Reading a Nanobody Interface on an Actinokineospora Recombinase

The target is a recombinase family protein from Actinokineospora, possibly just one domain of it, and the binder is a 114-residue nanobody. Every structure and binding outcome here comes from a computer model, and none has been measured.

Target sequence: MATPVVYGYIRTATEDPAGVLEYRAAIEVLCAREGWELGAVFQDVGSPLDAEGRPGFRGLLDAAAMPRTTAVVLVDSTHLSPRPAMQAELAARICRTGAAVTVVHGAVPEPDHRHETHGGPGVQ

Starting nanobody: QVQLVESGGGLVQAEGSLRLSCLVSGDIFKFAVLGWYRQAPGKQREFVARISSVGRTYYADSVRGRFTISKDNSKKTLYLQMGSLQPEDTAVYYCRLIYFNSYWGQGTQVTVSS

The predicted pose of the binder on its target:
């Protein structure tokens, strides 16, 4: 059986190289504790809100959809978005790949039930 | 809050079968990755099986072909069908749910006699 692989994701609203290093370290500590192989960490530095303009997140979703992927690791849910409704929507996109959403810290957002069907209505 | 309750453990003879259940409270069941782990006396807790939110299953080598993980989203219940049981399968079995945090049940004892 192949070792489970996980991927990290980091988003910052502004440039923060020291913060990014700190976030990567936190993700590495969690992966070591869980015995998970960290495949890569995707990043969207200086990307405050626009999920469609996030090349790091698009790459993350592609990696998460691979059969061996166990989880996506975030430092906390604000790395998805500062807005709780958007956090839930982006978490639902990750969940639909089959990967778990895991955080190092923080509160769990309420699940986004609106994405249980194909496409759904326009406003999300 | 999210709670996980295992049931179905017990004493069974070698080569026997047993089905474990894990009932989950909370709306996050269908979005989560769910799994079974076990811990024998004096040993570290070890992975047994996992099922993704989309139904992909993964097994430890020691149980592949003997155990089957499954789930029922409408009942919010995770299952482990254990067949061809051996004394080495004796352990406390824990269910685990991963959705942002990890959630663990209290465990159910499985004892396989020779």
């Amino acid at each position: 059986m192949a070792t489970p692989v996980v991927y990290g994701y980091i988003r910052t609203a502004t440039e923060d190289p020291a913060g990014v290093l700190e976030y990567r370290a936190a993700i590495e500590v969690l992966c070591a504790r869980e015995g998970w192989e960290l495949g890569a960490v995707f990043q969207d530095v200086g990307s405050p809100l626009d999920a469609e303009g996030r090349p790091g997140f698009r790459g993350l979703l592609d990696a998460a959809a691979m059969p061996r992927t166990t989880a996506v690791v975030l430092v906390d849910s604000t790395h998805l978005s500062p807005r709780p409704a958007m956090q839930a929507e982006l978490a639902a996109r990750i969940c639909r790949t089959g990967a778990a959403v895991t955080v190092v810290h923080g509160a769990v957002p309420e699940p986004d039930h609106r994405h249980e069907t194909h496409g759904g209505p326009g406003v999300q | 809050q999210v709670q996980l309750v295992e049931s179905g453990g017990g004493l069974v003879q070698a080569e026997g079968s047993l089905r474990l259940s894990c009932l989950v409270s909370g709306d996050i069941f269908k979005f989560a990755v769910l799994g079974w782990y076990r811990q024998a006396p004096g040993k570290q807790r070890e992975f047994v099986a996992r099922i993704s939110s989309v139904g992909r299953t993964y097994y430890a080598d020691s149980v592949r072909g003997r155990f089957t993980i499954s789930k029922d989203n409408s009942k919010k219940t995770l299952y482990l069908q254990m067949g061809s049981l051996q004394p080495e399968d004796t352990a406390v079995y824990y269910c685990r749910l991963i959705y942002f945090n990890s959630y663990w049940g209290q465990g159910t004892q499985v004892t396989v006699s020779s």

Residues are numbered sequentially along each chain, without an antibody numbering scheme. Those marked "target" belong to the recombinase, and all others to the nanobody.

In the starting design, CDR3 lies along a target strand, where F100 makes backbone hydrogen bonds with target V101 and V103. CDR2 sits by the end of a helix and the neighbouring loops, near target C95, G98, P67 and T70. CDR1 reaches target P111, H113 and E116, while framework residues F47 and D61 meet target M1. Each mutant is made from, and compared with, the best design so far, called the incumbent.

What do S52R and R56K do in CDR2? S52 rests against target G98, and R56 grazes target A65, M66, P67 and T97.

Prediction: A large loss of binding, with no reliable pose. Arginine may be too long for the space beside target G98, though the lysine could also contribute.

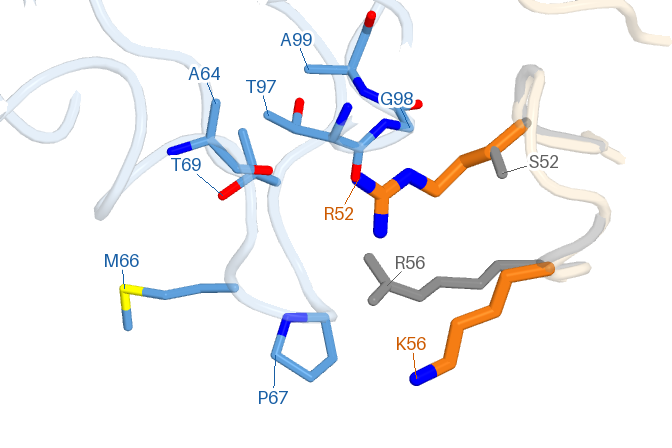
S52R and R56K overlaid on the incumbent's pose near target M66, P67, T97 and G98, with old side chains gray, new ones orange and target residues blue. In every panel, a dashed line is a polar contact in that particular model; the text counts only contacts that most of the models share.

How does the design respond to S52N, Y99Q and N101I? S52 touches target G98. In CDR3, Y99 lies against target C95 and V108, and N101 also meets target V108.

Prediction: The trio sharply diminishes binding, and the model cannot place the nanobody with confidence. Trading an aromatic ring for a polar amide on a greasy surface makes Y99Q a plausible culprit.

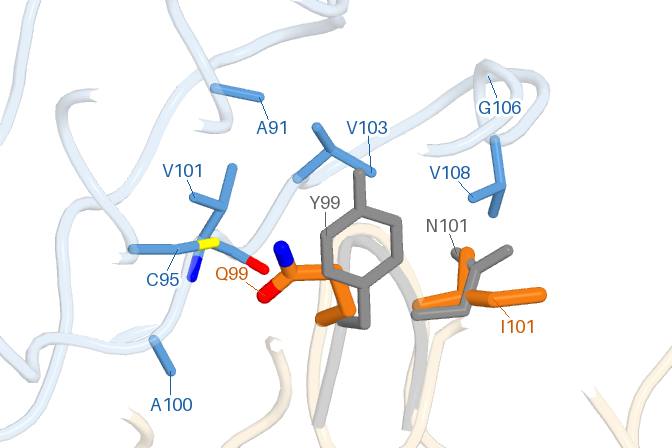
Y99Q and N101I overlaid on the incumbent's pose near target A91, C95 and V108.

What follows from R50S, R56H and Y59H, all in CDR2? R50 leans on target T70, R56 skims the loop around target P67, and Y59 just reaches target M1.

Prediction: Binding falls steeply, and no dependable pose emerges. Both arginines become shorter and lose most or all of their charge, so they may no longer suit the target's loops.

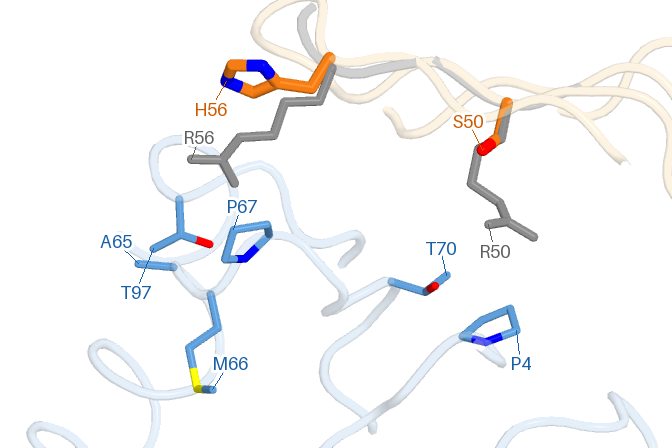
R56H and R50S overlaid on the incumbent's pose near target M66, P67 and T70.

What about D27R with I98Y? D27 in CDR1 contacts target H113, and I98 in CDR3 sits on target A100.

Prediction: A loss of binding. R27 finds no lasting partner, and Y98 rests on target W36 instead of A100. The ring may be too bulky to sit closely on the strand.

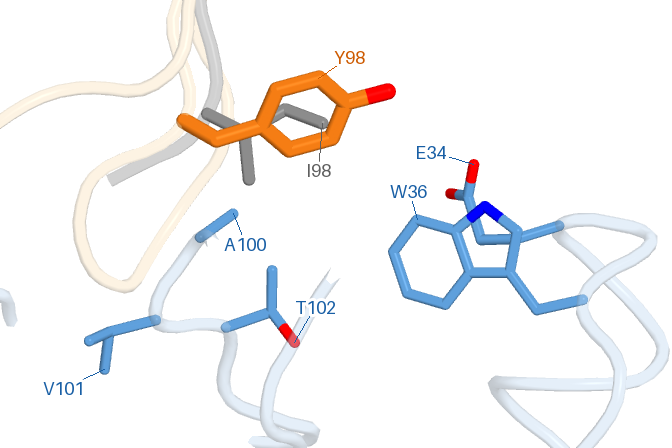
I98Y with target W36, A100 and T102.

Where do K30A and Y99M lead? K30 in CDR1 forms a salt bridge with target E116, and Y99 covers target C95 and V108.

Prediction: Binding is greatly diminished, leaving no trustworthy pose. The salt bridge may matter, but this is also another loss without the ring at 99, and flexible methionine may be a poor substitute for its flat face.

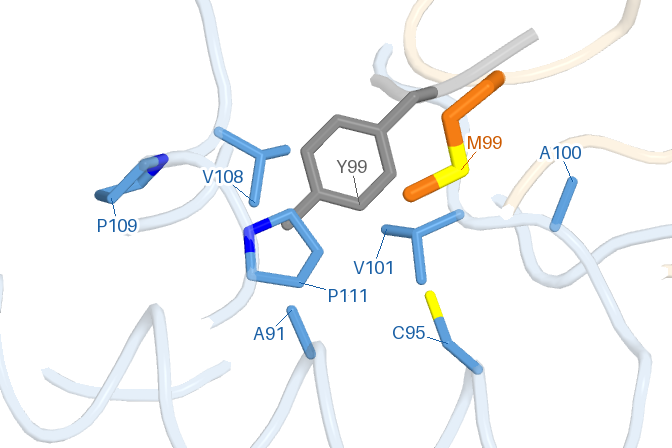
Y99M with target A91, C95 and V108.

How do V33Q and I98L fare? V33 in CDR1 and I98 both rest on target A100.

Prediction: Binding is essentially unchanged, so the incumbent stays. Q33 keeps target A100 and hydrogen bonds to target T70, while L98 touches target W36, A100 and T102. As the pose shifts, F31 gains target C95 but leaves target P111, and K30 stops resting on target E116. The gains and losses may cancel.

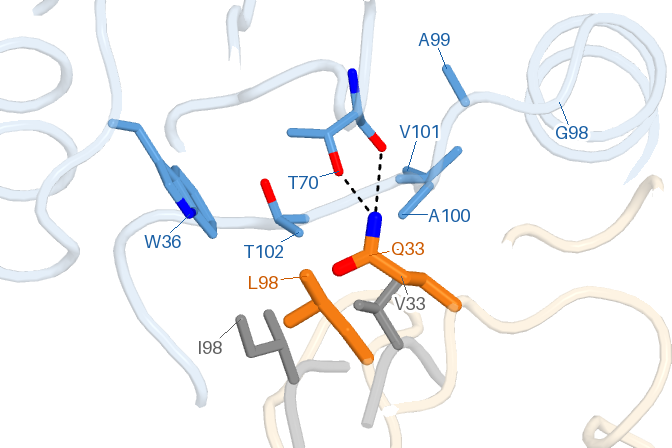
I98L and V33Q with target W36, T70, A100 and T102.

What comes of F31M, Y59D, F100H and Y103N? F31 lies on target P111 and H113, while Y59 and Y103 brush target M1 and V108, respectively. F100 nestles among target S77, L80, A91, V101, V103, V108 and P109.

Prediction: A large loss, without a credible pose. Polar histidine is probably ill suited to the mostly hydrophobic pocket around F100, although the other changes may share the blame.

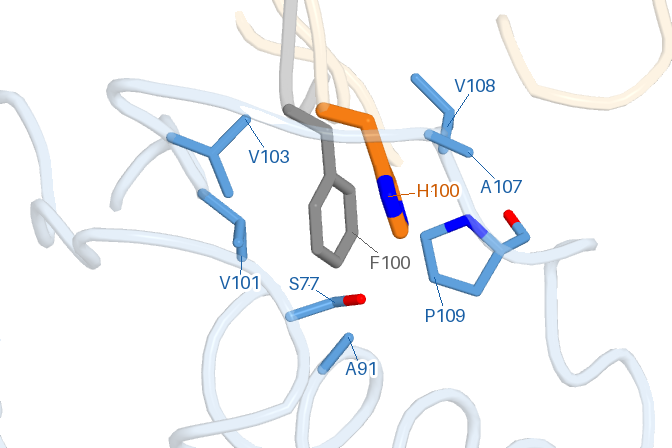
F100H overlaid on the incumbent's pose among target S77, A91, V101 and V103.

What is the effect of V33M, Y58D and S102N? V33 touches target A100, Y58 in CDR2 hydrogen bonds to the backbone of target P67, and S102 in CDR3 has no steady partner.

Prediction: The combination boosts binding and becomes the incumbent. M33 spans target T70 and A100, N102 hydrogen bonds to target T102, and D58 makes no stable contact. The pose moves, bringing W104 onto target V123 and drawing CDR1 off target P111 and E116. Methionine's reach and the new hydrogen bond may outweigh what is lost.

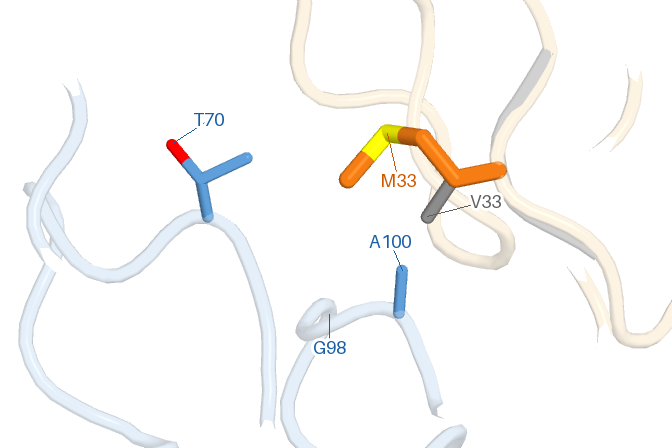
V33M with target T70, G98 and A100, the old binder overlaid on the new pose.

What happens with S53M and F100I? S53 in CDR2 hydrogen bonds to the backbone of target C95. F100 occupies its pocket and pairs with the strand at target V101 to V103.

Prediction: Binding drops heavily, and the pose becomes uncertain. Methionine lacks the hydroxyl that can bond to the helix end, and branched isoleucine probably fills the pocket less well than a ring.

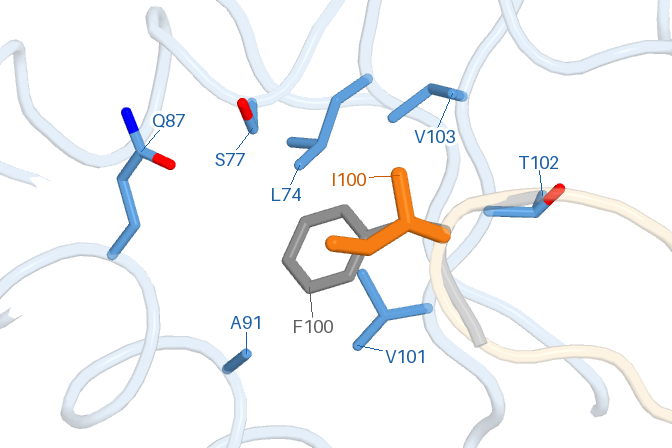
F100I overlaid on the incumbent's pose among target L74, S77, A91, V101 and V103.

And R50K with F100L? R50 lies against target T70, and F100 contacts target S77, L80, A91, V101 and V103.

Prediction: Together they strongly diminish binding. K50 hydrogen bonds to target T70, and the pose shifts. L100 retains the backbone bonds to the strand, but its packing shrinks to target V101 alone. This suggests that strand pairing is not enough when the pocket is underfilled.

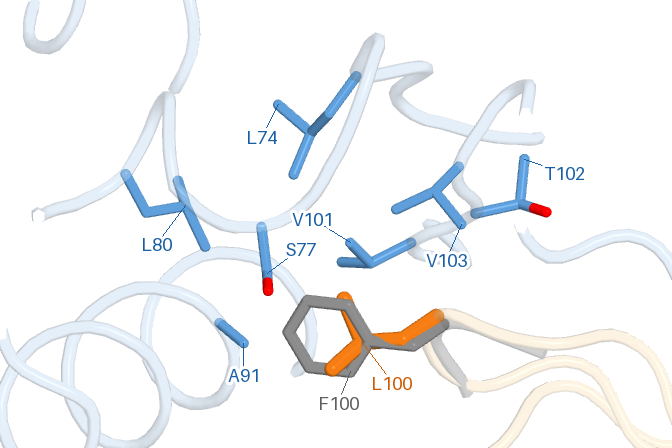
F100L with target S77, L80, A91, V101 and V103.

What do F31L and V54I bring? F31 now only grazes target C95, and V54 in CDR2 rests on target R96 and G98.

Prediction: A gain in binding, and this mutant takes over as incumbent. L31 settles on target A92 and C95, while I54 keeps valine's partners. In the adjusted pose F100 also reaches target L74, though R56 loses a backbone bond to target T97 and W104 leaves target V123. Leucine may fit the helix face better than the larger ring does.

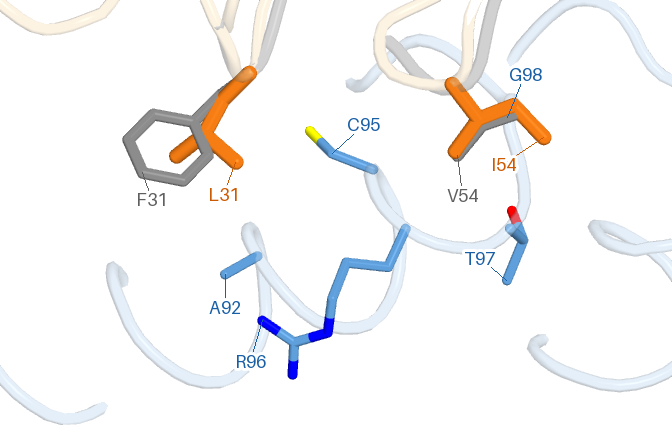
V54I and F31L with target A92, C95, R96 and G98.

How do R96K and Y99L play out in CDR3? The nanobody's R96 has no steady contact at this stage, and Y99 lies on target A91 and C95.

Prediction: The pair diminishes binding. K96 only skims target E110, and L99 makes glancing contact with target C95 and V101. M33 also slips off target T70, and I98 off target T102. As with glutamine and methionine, the missing ring at 99 is a likely cause.

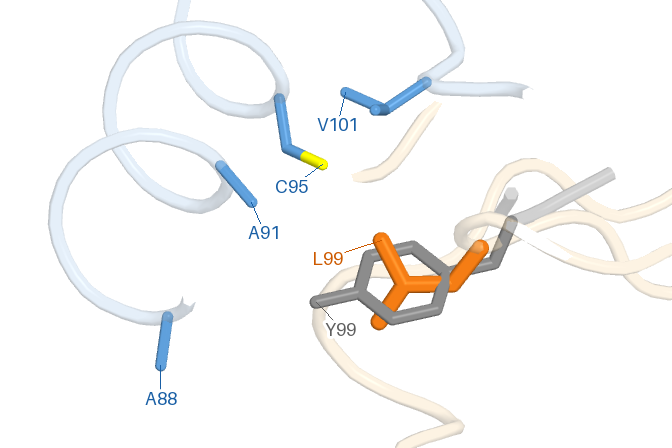
Y99L with target A91, C95 and V101.

What results from K30D, S52N, R96W and I98L? Neither K30 nor R96 has a lasting partner. S52 touches target G98, and I98 rests on target A100 and T102.

Prediction: Binding gains, making this the new incumbent. N52 adds a hydrogen bond to the backbone of target G98, and L98 keeps isoleucine's partners. The pose shifts so that I54 trades target R96 for T97 and R56 lies on target P67, while R50 loosens from target T70 and F100 from target L74. The new bond may help, which suggests that S52N was not the main problem when combined with Y99Q and N101I. D30 and W96 make no steady contact, so the contacts do not explain any part they play.

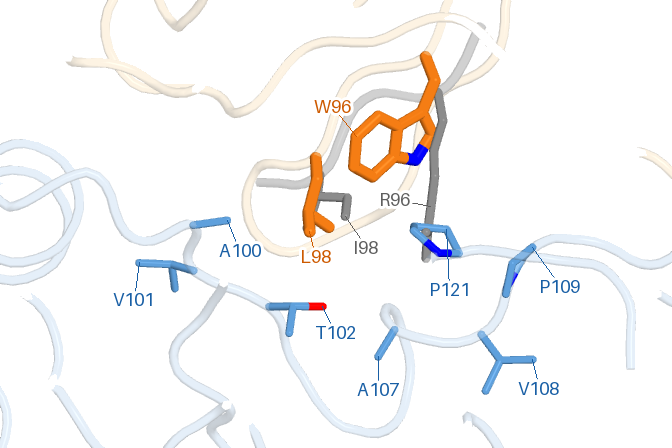
I98L and R96W with target A100, V101 and T102.

What if N52S, I54V and D58Y restore those positions to their starting residues? N52 bonds to target G98, I54 covers target T97 and G98, and D58 has no stable partner.

Prediction: A loss of binding. S52 only brushes target G98, V54 keeps that glycine but misses target T97, and Y58 hardly reaches target P67. F47 also leaves target M1. The slightly larger residues at 52 and 54 seem to grip this turn better.

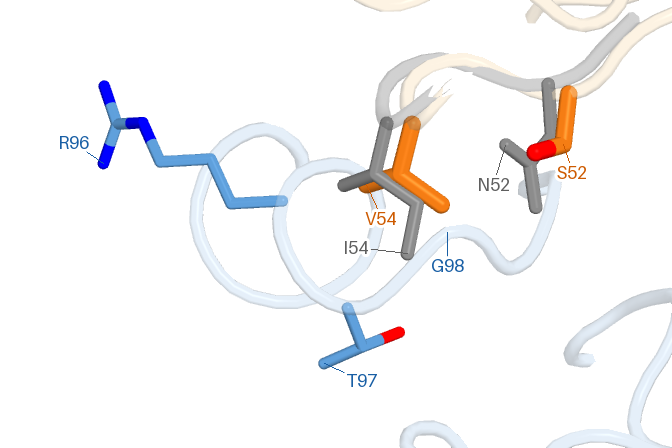
I54V and N52S with target R96, T97 and G98.

How does the nanobody take S53Y, I54S, R56L and L98F? S53 and R56 hydrogen bond to the backbones of target C95 and P67, respectively. I54 sits on target T97 and G98, and L98 on target A100 and T102.

Prediction: A severe loss, with no convincing pose. The changes probably disrupt both hydrogen bonds and reduce packing at 54, and phenylalanine at 98 may crowd the strand, as tyrosine may have.

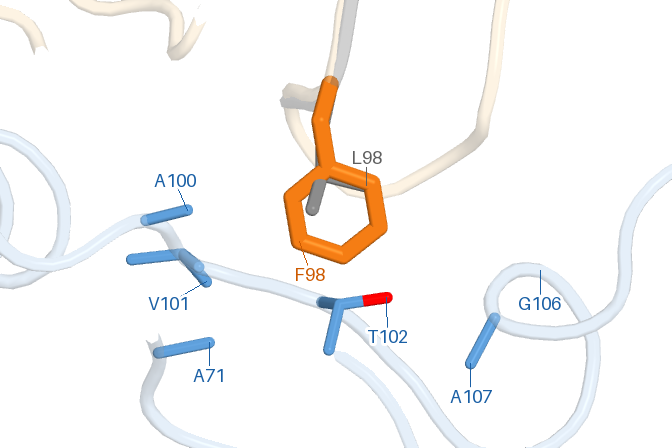
L98F overlaid on the incumbent's pose near target A100, V101 and T102.

What do R50F and N52L do? R50 lightly touches target P4, T70 and G119, while N52 rests on target G98 and bonds to its backbone.

Prediction: Binding is much diminished, and no pose can be trusted. Leucine is close to asparagine in size but cannot make its side-chain hydrogen bond, and phenylalanine removes the charge at 50. Either could be responsible.

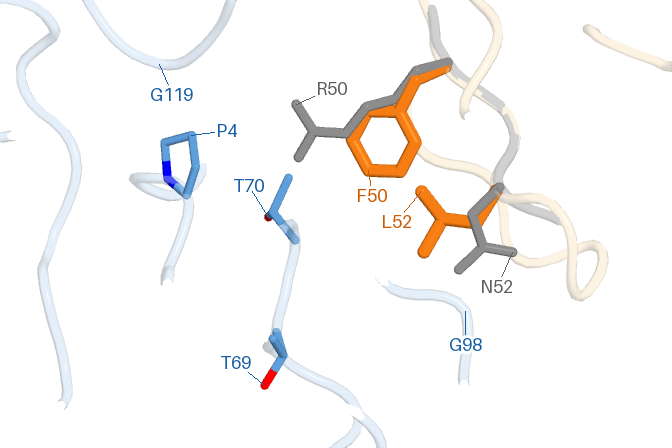
R50F and N52L overlaid on the incumbent's pose near target P4, T70 and G98.

The best design overall is the incumbent carrying K30D, F31L, V33M, S52N, V54I, Y58D, R96W, I98L and S102N. It is predicted to bind far better than the start, with a confidently modelled interface. Its framework also contributes, with Q44 against target H113 and R45 in a salt bridge with target D112.

Final nanobody: QVQLVESGGGLVQAEGSLRLSCLVSGDIFDLAMLGWYRQAPGKQREFVARINSIGRTDYADSVRGRFTISKDNSKKTLYLQMGSLQPEDTAVYYCWLLYFNNYWGQGTQVTVSS

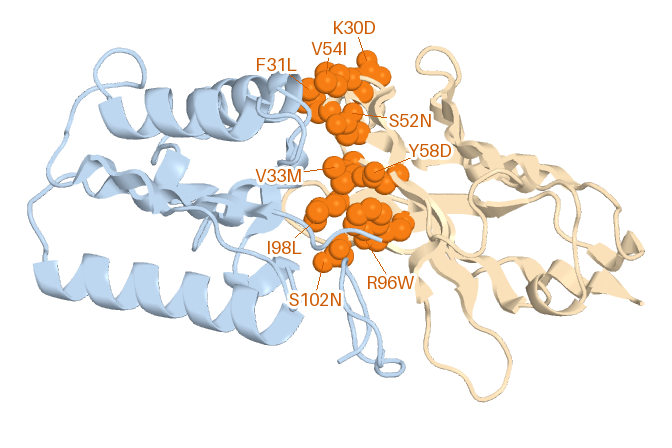
The whole final complex, with the target pale blue, the binder pale orange and side chains that differ from the start as orange spheres.

What does this target want from a binder? Every mutant combines changes, so the lesson for any one position is an inference. The predictions favor an aromatic core in CDR3, with F100 filling the pocket by target S77, L80 and A91 while pairing with the strand at target V101 to V103, and Y99 covering target A91 and C95. Around that core they favor medium-sized hydrophobic side chains: leucine at 31 on the helix, methionine at 33 across target T70 and A100, isoleucine at 54 on target T97 and G98, and leucine or isoleucine at 98 on the strand. In CDR2 they favor polar residues that reach the target's backbone, namely N52 to target G98, S53 to target C95 and R56 to target P67, along with keeping R50.

The predictions argue against replacing Y99 or F100, putting a ring at 98, using a long or greasy side chain at 52 or 53, or swapping either CDR2 arginine. The starting contacts between CDR1 and target P111, H113 and E116 appear dispensable once the nanobody is well seated on the helix and strand.